Designing a minibinder for Immunity protein 51

The target is Immunity protein 51 from Micromonospora, or possibly one domain of it: MLDDPATFAPFVLLEYPHAPGTYCLILTNEQMEEVAERFEEAGAEGNGHDWEALAEAVVQTREPGLADDLSFTSESGTFAVNSTNLDALRRLASILHSAYHDEALLSALLRDAGPDTSVR

The starting design is a helical binder of 72 residues: MSKAEELKEIIEREIYGGDFPGLAQEIAAQIDNEELAEKLVEFLNENKGESPSYKDLYLVVKHILKMIKAAQ

In silico complex, binder last:
Amino acid sequence: MLDDPATFAPFVLLEYPHAPGTYCLILTNEQMEEVAERFEEAGAEGNGHDWEALAEAVVQTREPGLADDLSFTSESGTFAVNSTNLDALRRLASILHSAYHDEALLSALLRDAGPDTSVR
Amino acid sequence: MSKAEELKEIIEREIYGGDFPGLAQEIAAQIDNEELAEKLVEFLNENKGESPSYKDLYLVVKHILKMIKAAQ
């Protein structure tokens, strides 16, 4: 039912065992550290809260219709977003997976979502 | 050997072998549901070798258990 684990690696897309039909997209601490330099250049640590802020900014600019379908439960060691709408998670996962593996894209998205964008 | 027993052994060995005995005990106590244990064993088997270290998989399991607790 879910996508092949490699489709969005290193993000993990799972279905909650206690709540069938509810899904989660997760990125964990060691995987976030692999790309933390891009976040540090933008003035952030690159932890789960920073990935959550990036994801929220990406949704608002590229997929604003998804916002009501997403519920973030991130911690510093874990980026986590939940939804009963699997397609919404797949669309977000696709963008975040691309940013994870494309330093120029990640940097560009962070510039658009950085502290200066909050002034706008 | 059941999948639940297999999962409990993996978690107990990894958790009790670290410097986090209180967290390890909390997680082990929450693995009393055979269906949950089976799904977590499947997850671990699907993600070992290509996924984050056992430390990262531990964080995913911890997250799942946190969400289950919050739903109660």

Its site is a stretch of target strands and adjoining loops. The binder's fourth helix lies across target Tyr16, Ile26 and Thr28, between the acidic Glu30 and Glu75, while its third helix meets target Pro17. All structures and binding outcomes here are computed, not measured. Each variant is compared with the baseline, the best design so far, and every replacement is in the binder.

1. Ala29Ser/Leu36Glu/Ala71Ser replaces a leucine resting on target Pro17, an alanine grazing target His18, and Ala29, which has no steady contact. Is the variant a stronger or weaker binder? Stronger, by prediction, and it becomes the baseline. Glu36 leaves the interface, but binder Lys39, Phe43 and Glu50 gain contacts with target His18, Pro17 and Pro5, respectively. The third helix may sit better, though no single replacement can take the credit.

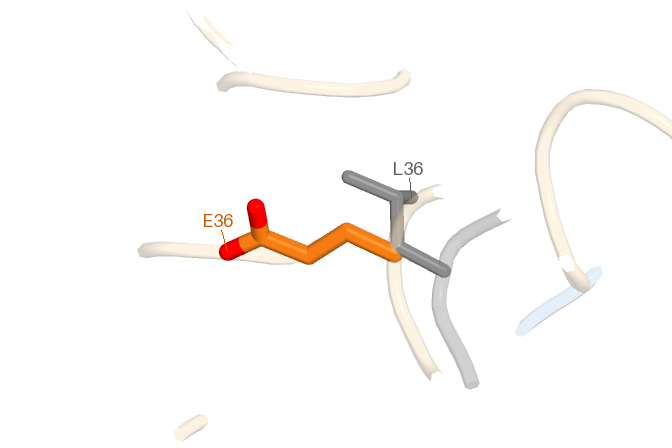
Leu36Glu, with the old binder laid onto the new pose, the old side chain gray and the new orange; target residues, blue in close-ups, are too distant to appear. Each close-up shows one of several predicted models, with close polar atoms joined by dashes; only those that persist from model to model count as bonds in the text.

2. Lys39Glu reverses the charge of a side chain lying against target Pro17 and His18. How is the favourability of binding affected? It is predicted to go down. Both contacts survive, so the cause may be extra negative charge near an already acidic target.

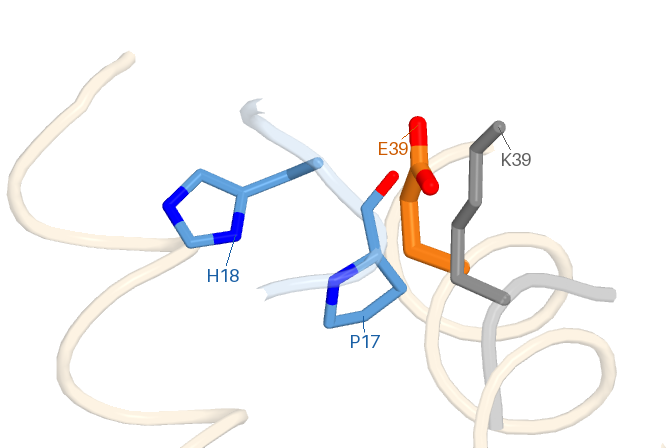
Lys39Glu with target Pro17 and His18.

3. In Phe43Met/Ile64Gln/Lys66Glu, the phenylalanine touches target Leu14 and Pro17, the isoleucine touches Pro17, and the lysine forms a salt bridge with target Glu75. Does this do anything to binding? Yes, it greatly weakens predicted binding, leaving no reliable pose. Facing an acid with another acid and making a hydrophobic contact polar could both contribute.

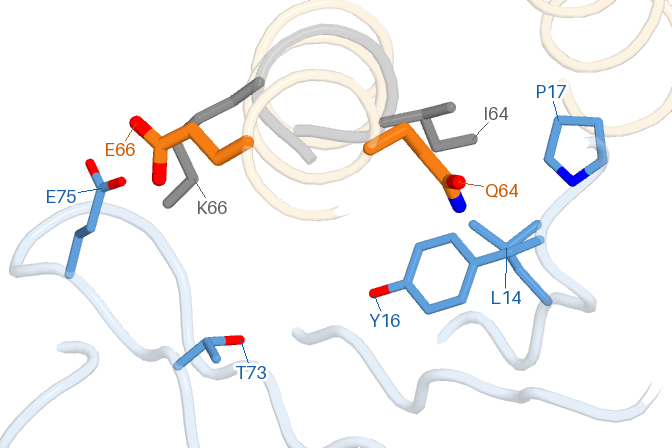
Ile64Gln and Lys66Glu with target Leu14, Tyr16, Pro17, Thr73 and Glu75.

4. Met67Tyr replaces a side chain nestled against target Tyr16 and Thr73. Does the variant bind more or less strongly? Far less strongly, in the prediction, and its placement is uncertain. A rigid ring probably cannot follow the surface as flexible methionine does.

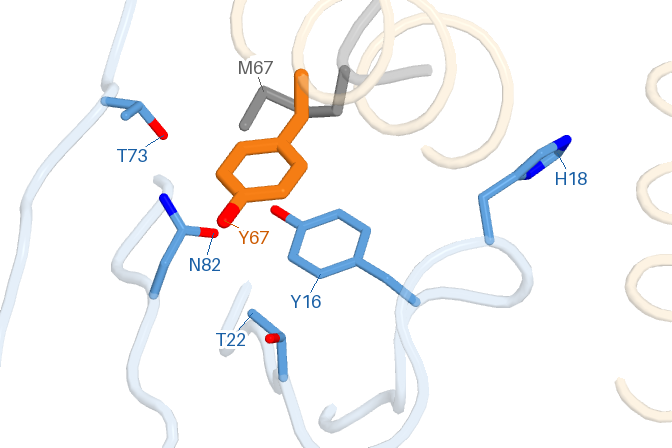
Met67Tyr with target Tyr16, His18, Thr22, Thr73 and Asn82.

5. Ser71Ala restores alanine where serine just brushes target His18. What happens to the favourability of binding? It is essentially unaffected in the model, so Ser71 stays. Alanine brushes the same residue, although binder Glu50 loses target Pro5. This suggests that the first variant owed its gain to its other replacements.

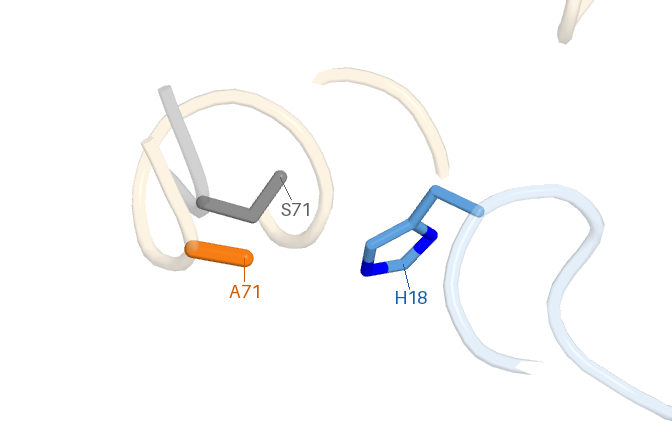
Ser71Ala with target His18.

6. Val60Thr swaps a methyl for a hydroxyl on a residue touching target Ile26. Does binding change at all? Yes, it is predicted to strengthen, and this becomes the baseline. Threonine keeps the contact, and binder Pro52 now meets target Gln31. The similar shape may allow a small resettling, but the contacts show no specific role for the hydroxyl.

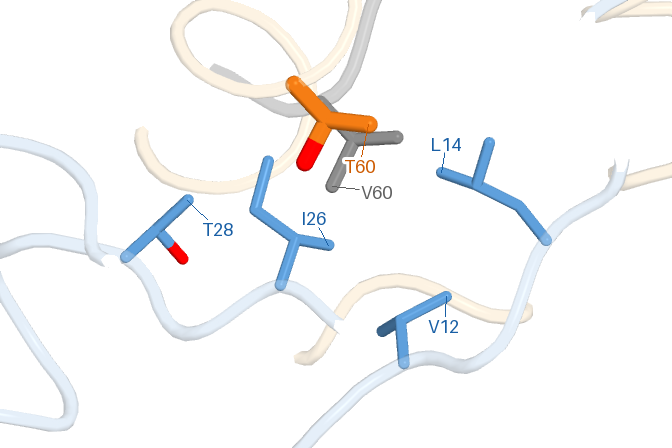
Val60Thr with target Val12, Leu14, Ile26 and Thr28.

7. Glu50Lys/Leu59Ala/Met67Pro alters residues touching, in turn, target Pro5, Thr28 with Asn29, and Tyr16 with Thr73. Is this a stronger or weaker binder? Much weaker, by prediction, with no dependable pose. Alanine removes packing surface and proline disrupts helical hydrogen bonding, but their effects cannot be separated from the charge reversal.

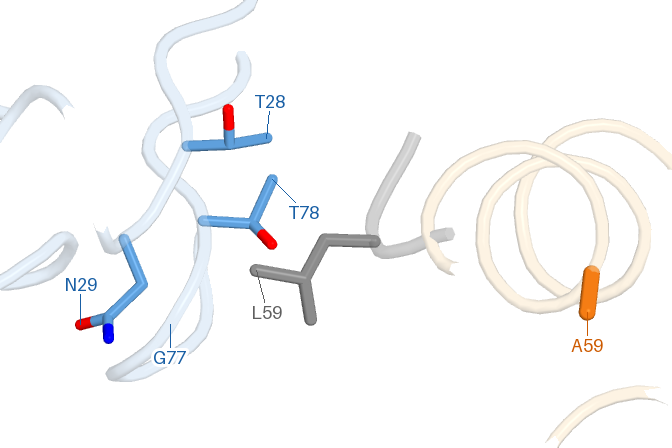
Leu59Ala, with the variant laid onto the earlier design's pose, beside target Thr28, Asn29, Gly77 and Thr78.

8. Lys39Phe puts an aromatic ring where lysine meets target Pro17 and His18. How does the favourability of binding respond? The model has it falling sharply. Phe39 keeps only Pro17, while binder Phe43 loses target Leu14 and Pro17, and binder Pro52 loses target Gln31. The bulky, nonpolar ring seems to unseat its neighbours.

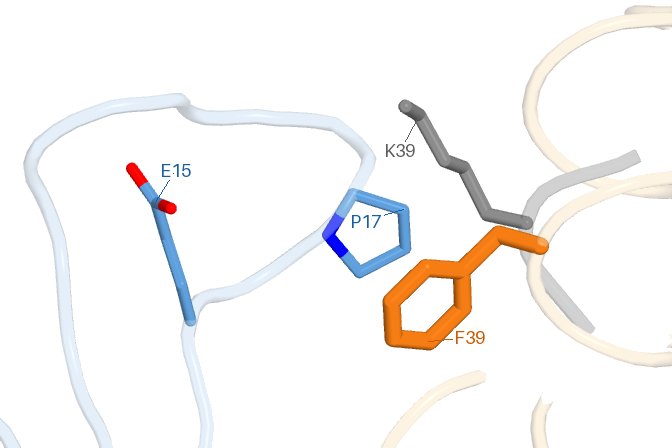
Lys39Phe, with the old binder laid onto the new pose, beside target Glu15 and Pro17.

9. Lys39Glu/Asn45Glu/His63Asn changes that same lysine, an asparagine without steady contact, and a histidine that hydrogen-bonds to target Tyr16 and packs against it and Ile26. Is there any effect on binding? Yes, a large predicted weakening, and no convincing pose emerges. Lys39Glu already hurts alone; losing the histidine ring plausibly adds to the damage, as might the second acid.

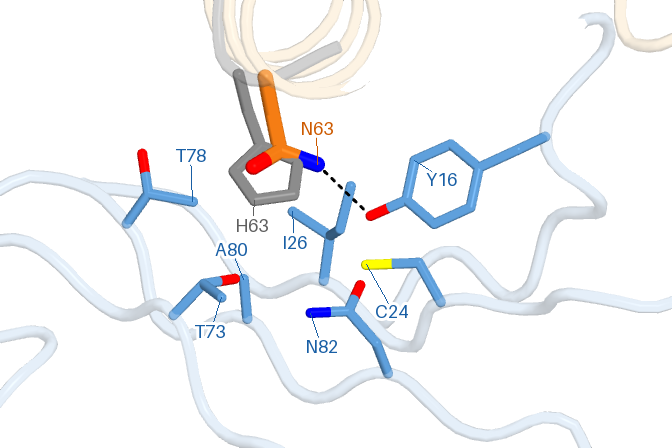
His63Asn with target Tyr16, Cys24, Ile26, Thr73, Thr78, Ala80 and Asn82.

10. Gln25Arg adds positive charge to the second helix, where glutamine has no lasting target contact. Is the variant stronger or weaker? Neither: it is predicted to be about on par, and is not kept. Arginine finds no partner in this pose either, and binder Lys66 loses a hydrogen bond to the backbone of target Thr73 without evident cost.

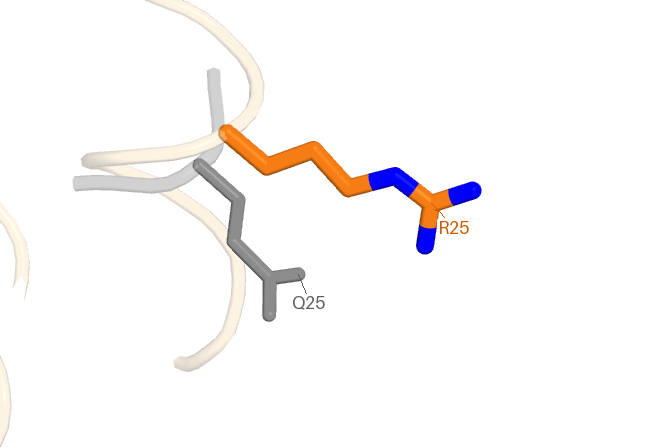
Gln25Arg, with no target residue near enough to draw.

11. Glu35Lys reverses a charge on the third helix that makes no steady contact. How is the favourability of binding affected? Hardly at all, by prediction, so the baseline stands. Lysine also stays clear of the target, suggesting that added positive charge is not enough by itself.

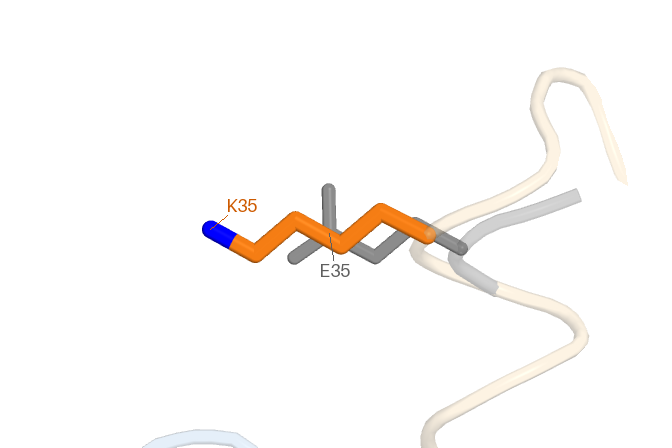
Glu35Lys, with no target residue in drawing range.

12. Glu50Phe/Pro52Leu/Ile68Thr replaces residues touching target Pro5, Gln31 and His18, respectively. Does this do anything to binding? Yes, predicted binding is far weaker. Phe50 adds target Val12, Leu52 only skims it, and Thr68 hydrogen-bonds to His18. However, binder Thr60, Ile64 and Lys66 lose contacts with target Ile26, Tyr16 and Thr73, so gains at the ends may come at the expense of the middle.

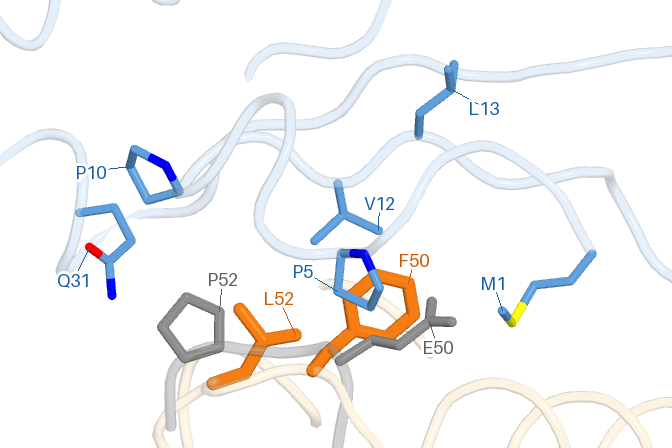
Glu50Phe and Pro52Leu with target Met1, Pro5, Pro10, Val12, Leu13 and Gln31.

13. Leu59Pro replaces a fourth-helix residue lying on target Thr28 and Asn29. Is the result a stronger or weaker binder? Weaker, the model predicts. Proline retains only Thr28, binder Ser53 loses its hydrogen bond to target Glu30, and the third helix rearranges its contacts. Shorter reach and a strained helix are likely causes.

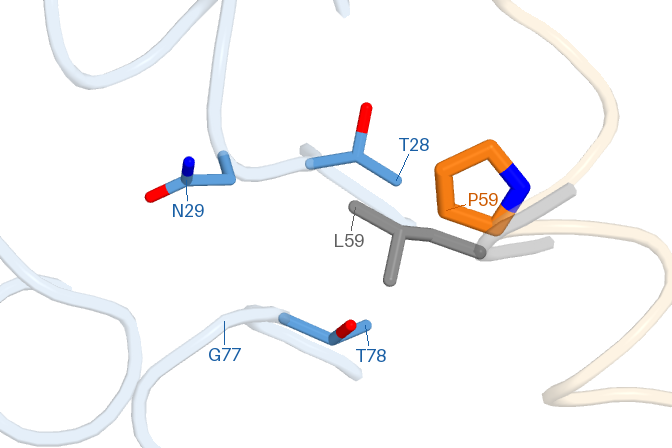
Leu59Pro with target Thr28, Asn29, Gly77 and Thr78.

14. Lys39His offers a small polar ring in place of lysine's contacts with target Pro17 and His18. What becomes of the favourability of binding? It is predicted to stay about level, so lysine remains. Histidine keeps both contacts and hydrogen-bonds to the Pro17 backbone, while binder Lys55 loses a salt bridge with target Glu30. The position appears to suit polar side chains that are not acidic.

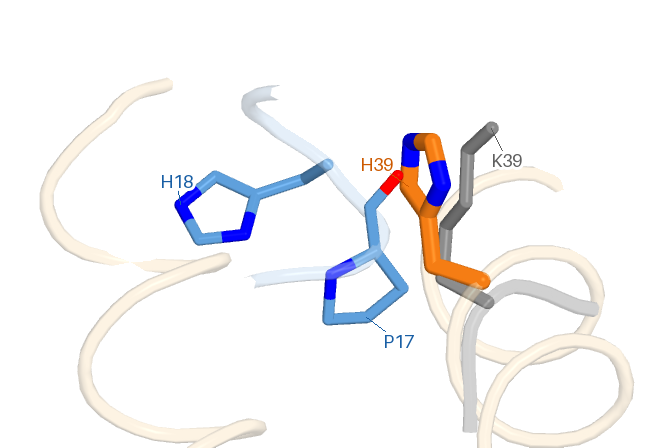
Lys39His with target Pro17 and His18.

15. Met67Arg puts a charge where methionine covers target Tyr16 and Thr73. Does it matter for binding? Yes, predicted binding weakens. Arginine holds only Tyr16, and binder Thr60 and Lys66 lose their contacts with target Ile26 and the Thr73 backbone. Taken with the tyrosine result, this suggests a spot that prefers a slim, flexible, nonpolar side chain.

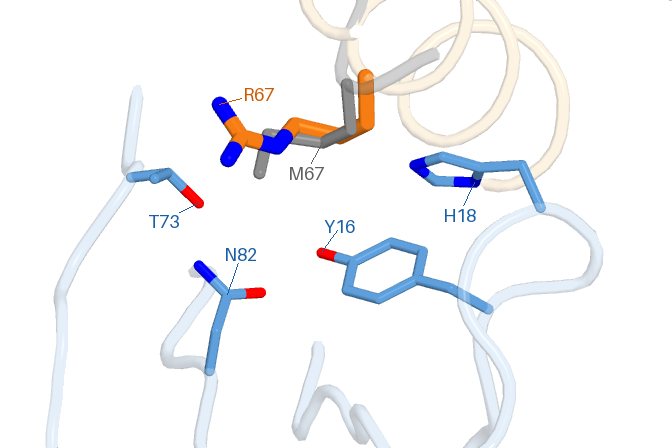
Met67Arg with target Tyr16, His18, Thr73 and Asn82.

16. Glu12Leu/Gln25Arg/Glu50Leu changes two residues without steady contacts and the glutamate touching target Pro5. Is the variant stronger or weaker? Stronger, by prediction, and it becomes the baseline. Leu50 settles on target Val12, while Leu12 and Arg25 stay out of contact. Binder Asp56 packs against target Glu30 without their charges crowding, although binder Ser53 and Thr60 lose contacts. Gln25Arg was neutral alone, so removing two acids or adding hydrophobic packing may explain the gain.

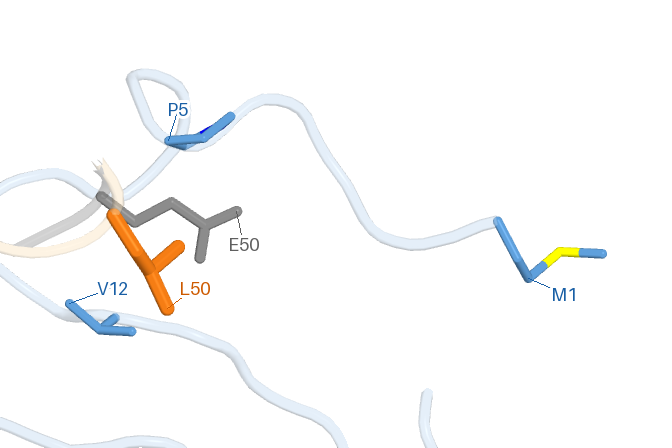
Glu50Leu with target Met1, Pro5 and Val12.

17. In Thr60Trp/His63Thr/Ile64Leu, the threonine grazes target Leu14, Ile26 and Thr28, the histidine engages target Tyr16 and Ile26, and the isoleucine touches Tyr16 and Pro17. How is the favourability of binding affected? It drops steeply in the prediction. Trp60 reaches target Val12, Leu14 and Ile26, and Leu64 keeps its partners, but Thr63 loses Tyr16. Binder Asp56 also loses a hydrogen bond to target Gln31 and again crowds Glu30. Extra bulk apparently fails to make up for the lost polar contacts.

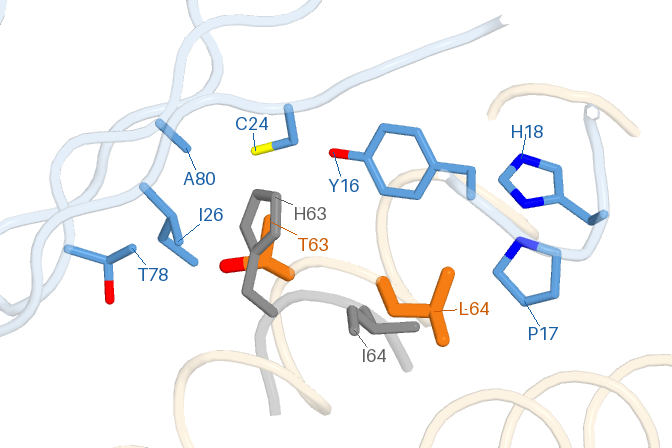
His63Thr and Ile64Leu with target Tyr16, Pro17, His18, Cys24, Ile26, Thr78 and Ala80.

18. Pro21Val replaces a second-helix proline with no steady target contact. Does it do anything to binding? Yes, it greatly strengthens predicted binding, and the variant becomes the baseline. The pose shifts, seating Val21 against target Pro5, Ala9, Pro10 and Val12. Binder Arg25 now packs on target Leu2 and Pro5 and hydrogen-bonds to the Asp3 backbone, while binder Lys39 and Phe43 lose their contacts. Valine probably suits this hydrophobic patch, and removing proline may let the helix approach it.

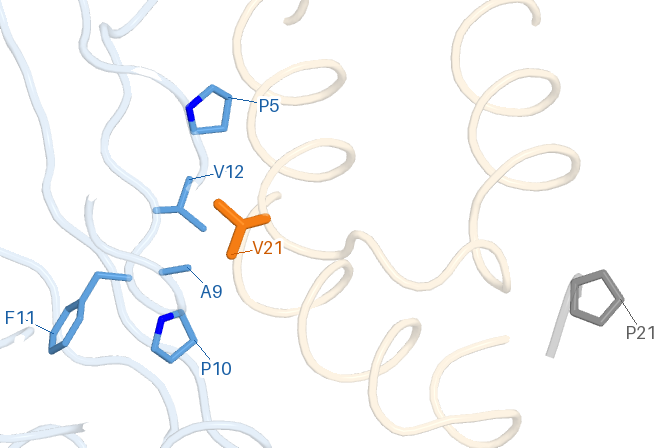
Pro21Val, with the old binder laid onto the new pose, beside target Pro5, Ala9, Pro10, Phe11 and Val12.

That variant is the best overall, with a confidently modelled interface and predicted binding far stronger than at the start. It carries Glu12Leu/Pro21Val/Gln25Arg/Ala29Ser/Leu36Glu/Glu50Leu/Val60Thr/Ala71Ser: MSKAEELKEIILREIYGGDFVGLAREIASQIDNEEEAEKLVEFLNENKGLSPSYKDLYLTVKHILKMIKASQ

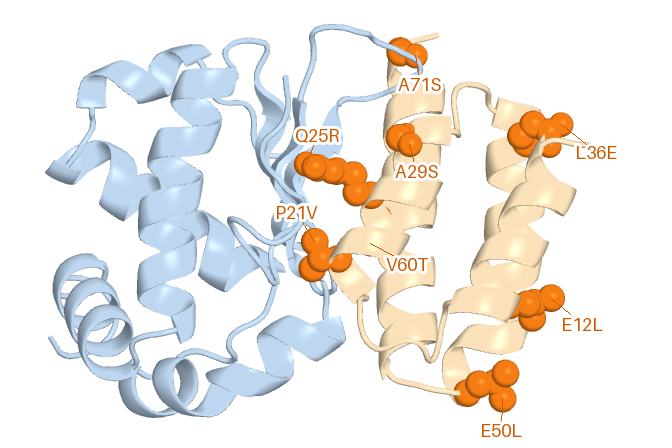
The final complex, with the target pale blue, the binder pale orange and side chains that differ from the start as orange spheres.

The predictions favor a binder that grips with two helices. On the second, compact hydrophobic Val21 and Ala24 meet the patch around target Val12, and long, polar Arg25 reaches the backbone of target Asp3 and Leu13. On the fourth, Asp56 hydrogen-bonds along target Thr28 to Gln31, Leu59 covers Thr28 and Asn29, and the polar ring of His63 engages target Tyr16. Positive Lys66 pairs with target Glu75, flexible Met67 lies on target Tyr16 and Thr73, and Ile68 meets target His18. The roles of Asp56, His63, Lys66 and Ile68 are inferred from contacts and, for the last three, combined replacements.

The predictions disfavor proline in the middle of the fourth helix, tyrosine or arginine at binder position 67, and, in the earlier pose, glutamate or phenylalanine at binder position 39. They also argue against bulk that wins new contacts while costing established ones around target Tyr16.